Side-chain edits in a minibinder designed against a Pseudomonadota thioesterase

The target was a thioesterase from Pseudomonadota, modelled with this sequence: MPFVTTRKILFGDCDPAGIVYTPRISYFVIEAIHEFLSHQLGGEGLRKLFAMGVMPPARALSIEFLAPMAWDDLICVHVSRGPLGRTSFSFAVEGVGASGEACFRASMTQVCVCPDSKQPVELPEALRQALSSTSD

The starting design was an 88-residue minibinder: SNRLPFPELRLPSGDIAREVESDHPGFDYVLYLRRGDADVVVYLDPEDPDSIFIEVESDNGKYLHRVPLDTPPAEVAAIAEDLLRKAQ

Computed backbone of the complex, before any changes:
């Protein structure tokens, strides 16, 4: 049951040939994950997450490129939950074009840290429940 | 300029990615290595200066990995090696 959001490719996302600039795709992935988190946490996800006293920086993000994306394309971005650890959580993300073709596949691992010490901390219970629940 | 704090990267295989001038607008220098038909580029993006990007492209695939700027060079090298294997 992946979470699905859409992202229109803008002229500013692209090189002069009209193809998406490669590092920009990492922003599409991070944006989609933040929308998923906001959805799971009641529509104010990042604000609520920070209020729990943690910051979840990305530990690693990897992307495989499957097909080019051009300006004005509408990409459906699918977010699926990955492994859930004591201090870490992960996502699988796939961008799909209007014709159903996969454009990219990605994975991202995040770690909850204390904002002051930068040390890993256990996931807050509310976050763990939000990442564990199935909301259809 | 956006330049990595290490001028070369030794991969587990023994190959070395070395700093070269970039022809891409906005990137002054990258670390570069070619193995067979695969290219490895390691760089900083001026729009995301807290991250190291590792890009590998061949006829068989194109991959990007993004890690924090403080990632040890040995870990960056291991990732580059893994992506090269996927690209072959």

Every structure and binding outcome described here was predicted by computation, not measured.

1. Y63E and L64Y, made together in the binder's sixth strand, were predicted to impair binding relative to the start, which remained the working design. Binder Y63 had rested against target E64, while binder L64 had contacted target T22, I63 and F65 and formed a backbone hydrogen bond with I63. The edited binder could not be placed reliably. Repulsion between glutamates and crowding by the new tyrosine were both plausible causes.

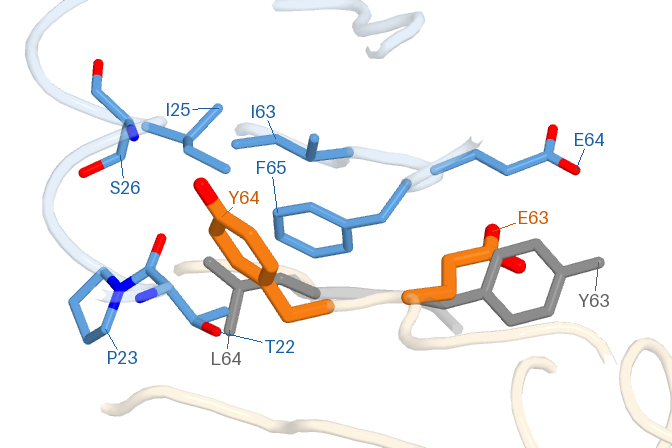
L64Y and Y63E laid onto the earlier design's pose, with old side chains gray, new ones orange, and target residues including T22, I63, E64 and F65 blue. The close-ups each come from a single predicted structure, whose polar contacts are dashed; a bond that most other predictions lack is treated as absent in the text.

2. Y63H alone also weakened the modelled interaction and was set aside. Tyrosine had lain against target E64, whereas histidine left the binder's position uncertain. The smaller, more polar ring may have covered the glutamate side chain less well.

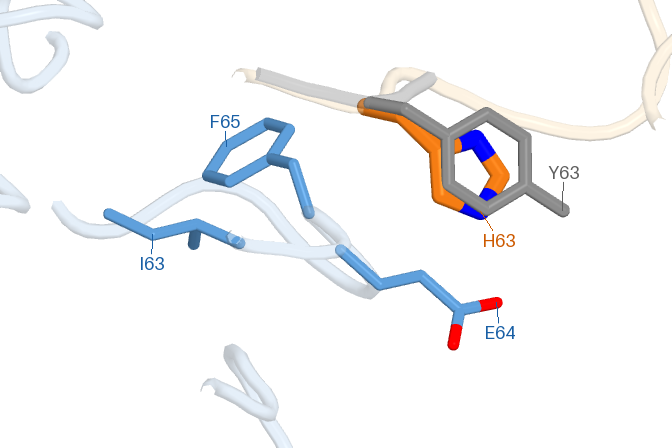
Y63H beside target I63, E64 and F65.

3. Y63F left predicted binding about the same and was not adopted. Phenylalanine kept the contact with target E64, suggesting that the tyrosine hydroxyl was dispensable. Elsewhere, binder D45 lost its contact with target P23 at no evident net cost.

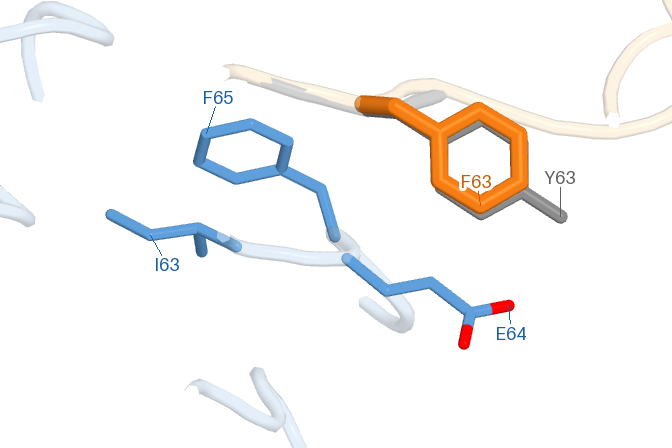
Y63F with target I63, E64 and F65.

4. The design combining E47I, in a loop, with E75Y, in the first helix, underperformed in silico and was dropped. Binder E47 had formed a salt bridge with target R24 and a backbone hydrogen bond to target Y27, while binder E75 had only grazed target R59. No dependable complex emerged after the edits. Isoleucine cannot form a salt bridge, which offered a likely explanation, although neither edit was tested alone.

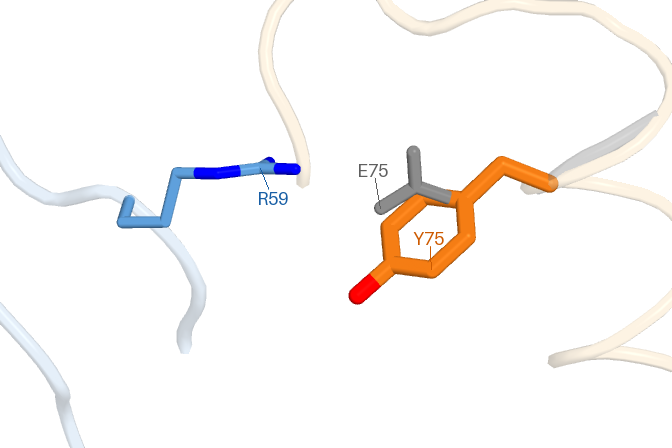
E75Y laid onto the earlier design's pose, near target R59.

5. With R66I, in the sixth strand, the modelled interaction became much stronger, and this became the working design. Like arginine, isoleucine lay against target L61 and joined it through a backbone hydrogen bond, while binder H65 lost its packing against target S62. These contacts did not explain so large a gain. A compact, β-branched hydrophobic residue may have steadied the strand and suited the target leucine better than a long, charged one.

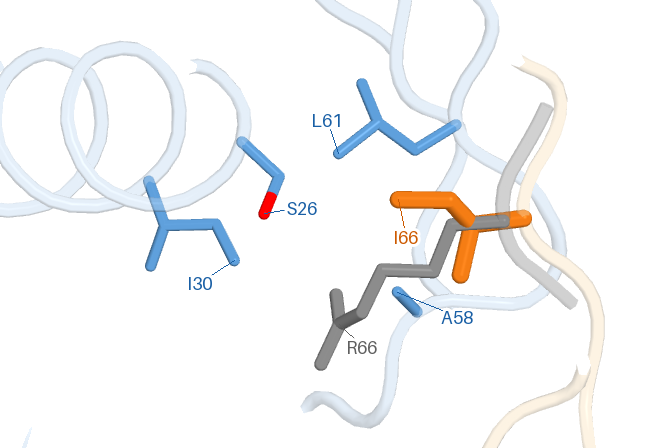
R66I among target S26, I30, A58 and L61.

6. K62H with Y63R made no appreciable difference to the prediction, and neither was kept. Histidine preserved the lysine's contacts with target T22 and F65, including the backbone pairing with F65, but lost the hydrogen bond to T22. Arginine stayed against target E64 and added a salt bridge to it. The gain and loss may have cancelled, or both may have mattered little.

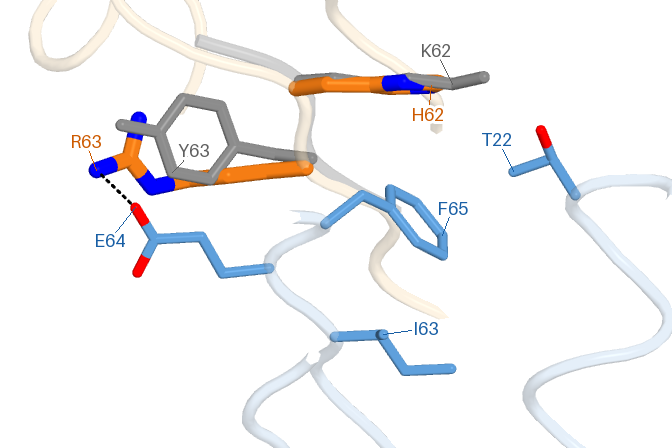
K62H and Y63R with target T22, I63, E64 and F65.

7. The loop edit D48R, paired with L64F, was strongly disfavored by the calculation and was discarded. Binder D48 had made no persistent contact, whereas binder L64 had paired with the backbone of target I63 and nestled against I63 and F65. The variant had no trustworthy placement. Suspicion fell on the phenylalanine because it lay within the interface, but this design could not separate the edits.

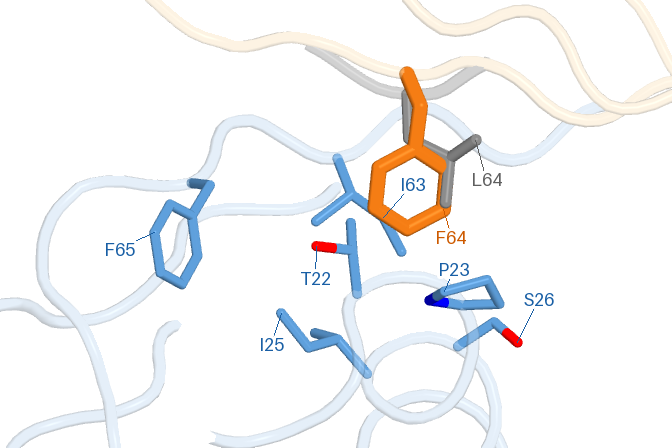
L64F among target T22, P23, I25, S26, I63 and F65.

8. I66F was expected to hurt binding severely, so isoleucine stayed. The side-chain contact and backbone bond with target L61 gave way to an uncertain complex. Hydrophobicity alone was apparently insufficient here, perhaps because a rigid ring did not fit where the two backbones met.

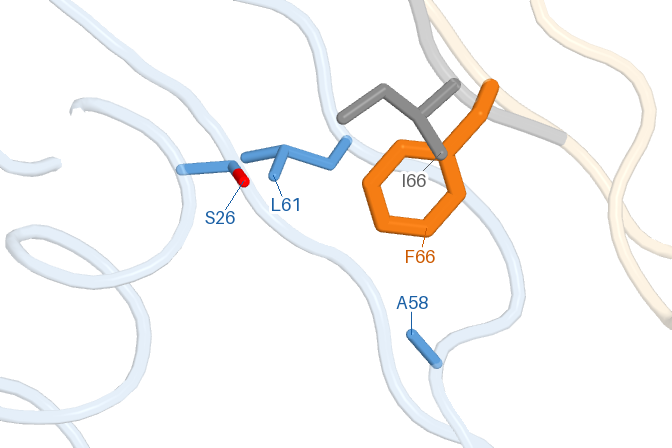
I66F near target S26, A58 and L61.

9. On its own, L64F greatly weakened the modelled interaction and was again rejected. Leucine had fitted against target I63 and F65, but phenylalanine yielded no reliable arrangement. This edit was therefore enough to cause a large loss without D48R, probably because the ring was too broad for the site.

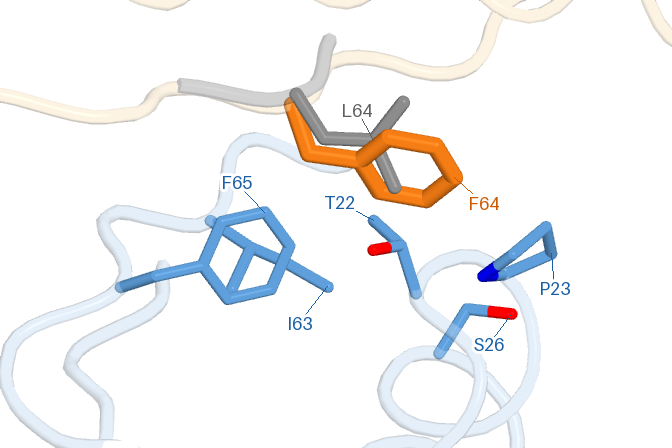
L64F with target T22, P23, S26, I63 and F65.

10. K62E together with Y63H underperformed the working design by a wide margin in silico and was not retained. The original residues had engaged target T22, E64 and F65, and their replacements left the binding geometry unresolved. Y63H had already been unfavorable alone. A negative charge near target E64 may have added to the penalty, though its share was unknown.

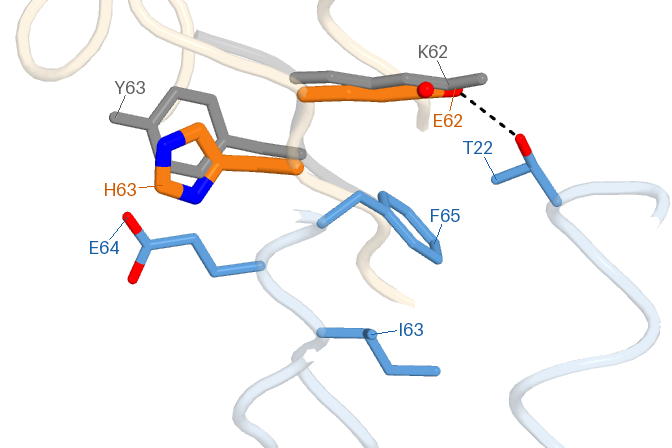
K62E and Y63H beside target T22, I63, E64 and F65.

11. L64E was predicted to impair binding sharply, and leucine was kept. Without the leucine against target I63 and F65, the binder found no well-defined position. Burying a carboxylate beside these nonpolar residues would probably strip it of water without supplying a compensating charge.

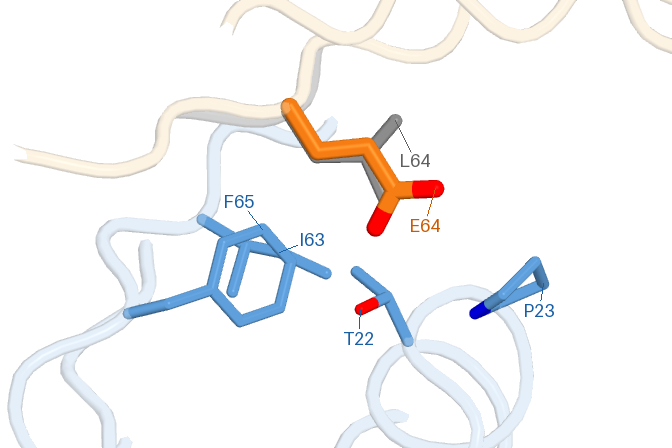
L64E near target T22, P23, I63 and F65.

12. H65T, also in the sixth strand, was predicted to improve binding and joined R66I in the working design. Histidine had been hydrogen-bonded to target S62 in the preceding working design, and threonine made the same contact. The benefit may instead have come from threonine's preference for β-strands, which could help hold this segment ready to pair with the target.

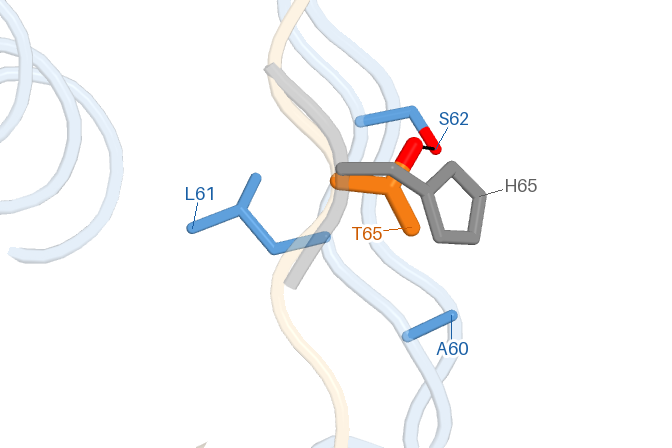
H65T opposite target A60, L61 and S62.

13. E55Q, in the fifth strand, was roughly neutral in the calculation and was not carried forward. Glutamate had leaned on target T22, which glutamine only brushed. Neither the charge nor the closer contact appeared important.

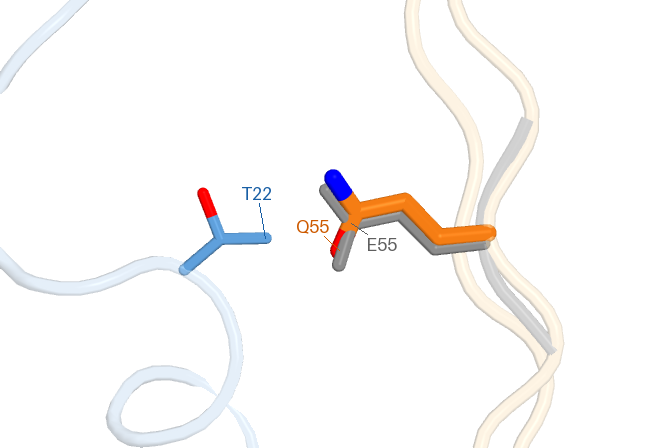
E55Q beside target T22.

14. V67D, in the sixth strand, made the modelled interaction far weaker and was rejected. Valine had made only glancing contact with target R59 and A60, yet the aspartate variant could not be positioned with confidence, despite the nearby arginine. Such light contacts did not account for the loss. Aspartate, being charged and poorly suited to strands, may have disturbed the binder's own structure.

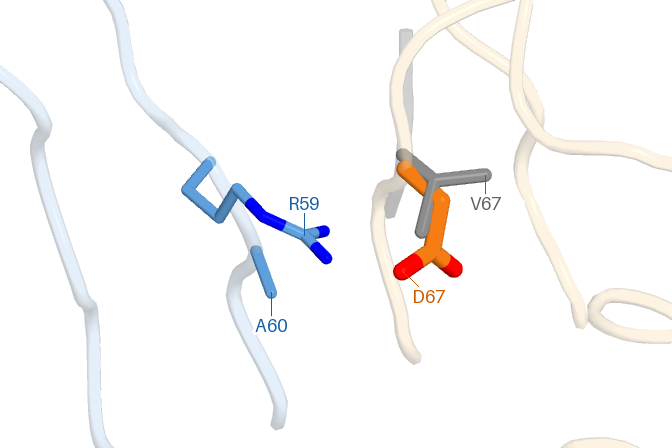
V67D with target R59 and A60.

15. The loop edits F27I and D45E were together expected to help, and both entered the working design. Binder F27 had no lasting target contact, and isoleucine just reached target Y21. Binder D45 had only skimmed target P23, whereas glutamate lay against both Y21 and P23 and hydrogen-bonded to Y21. Glutamate's extra methylene plausibly supplied the reach, but the gain could be assigned only to the pair.

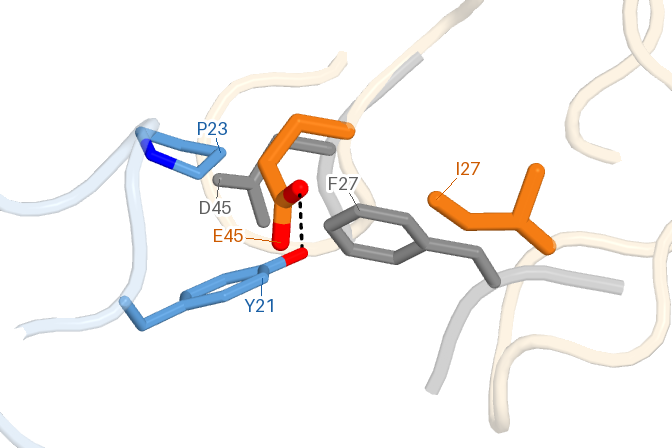
D45E and F27I near target Y21 and P23.

16. Predicted binding was essentially unchanged by E55T with L64M, so the working design stood. Threonine gave up the glutamate's marginal contact with target T22. Methionine kept the backbone bond to target I63 and the contact with F65, while exchanging side-chain contact with I63 for target T22 and P23. A flexible, nonpolar chain seemed able to adapt where a ring or a charge had not.

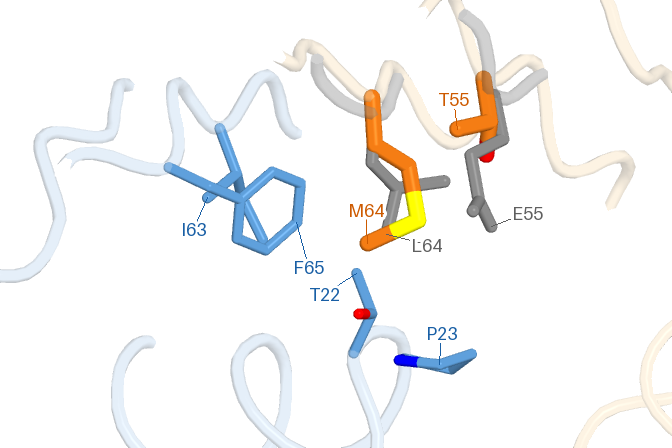
L64M and E55T with target T22, P23, I63 and F65.

17. The calculation heavily disfavored I66W, which was discarded. Isoleucine had sat against target L61 with their backbones bonded, but tryptophan produced no credible placement. Together with I66F, this suggested that the position had little room for aromatic bulk.

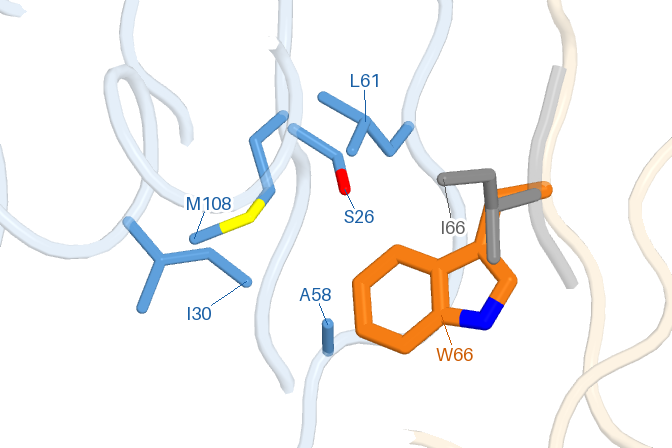
I66W among target S26, I30, A58, L61 and M108.

18. E55F with E75S underperformed in silico and was not adopted. Phenylalanine, like glutamate, made only faint contact with target T22, and binder position 75 had no stable contact before or after. Elsewhere, the salt bridge between binder E47 and target R24 disappeared. That indirect loss may have explained the result, though it was unclear which edit caused it.

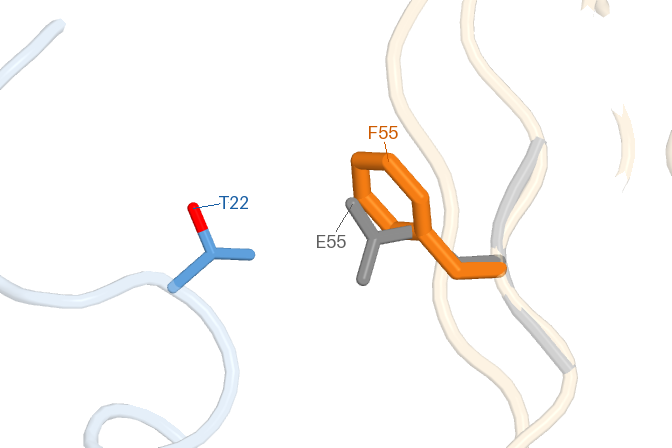
E55F next to target T22.

The best design overall was design 15, which carried F27I, D45E, H65T and R66I. It far outperformed the start in silico, and its interface was predicted with confidence. Its sequence was: SNRLPFPELRLPSGDIAREVESDHPGIDYVLYLRRGDADVVVYLEPEDPDSIFIEVESDNGKYLTIVPLDTPPAEVAAIAEDLLRKAQ

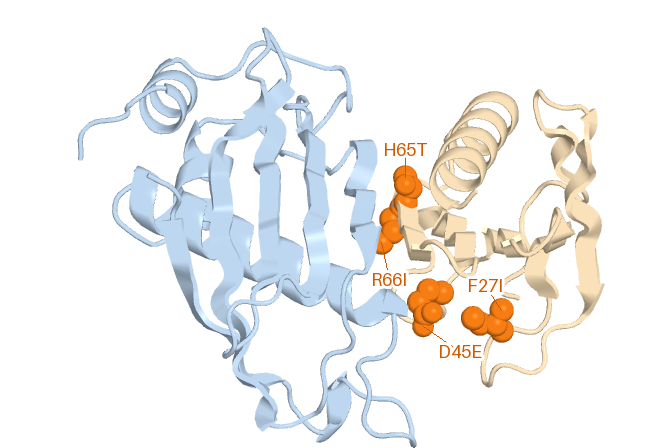
The final complex, with the target pale blue, the binder pale orange and the side chains that differ from the start shown as orange spheres.

The predictions favored a binder whose sixth strand ran alongside a target strand, with binder positions 62, 64 and 66 hydrogen-bonded through the backbone to target F65, I63 and L61, respectively. Binder positions 64 and 66 did best with aliphatic side chains: isoleucine at 66 and leucine at 64, where methionine was tolerated in a paired edit. Threonine was preferred to histidine at binder position 65, facing target S62. Tyrosine or phenylalanine suited binder position 63, against target E64, and arginine was accepted there when histidine replaced binder K62. Binder V67 extended the contact to target A60.

Beyond the strand, the favored design met target Y21 and P23 with binder H24, E45 and F53, the glutamate having been introduced together with I27. It also kept the salt bridge from binder E47 to target R24, while binder position 55 tolerated other polar residues. The calculations argued against aromatic rings at binder positions 64 and 66, a return to arginine at 66, acidic residues at 64 and 67, and histidine at 63. On the less certain evidence of paired edits, they also discouraged glutamate at 62 or 63 and changes that sacrificed the salt bridge to target R24.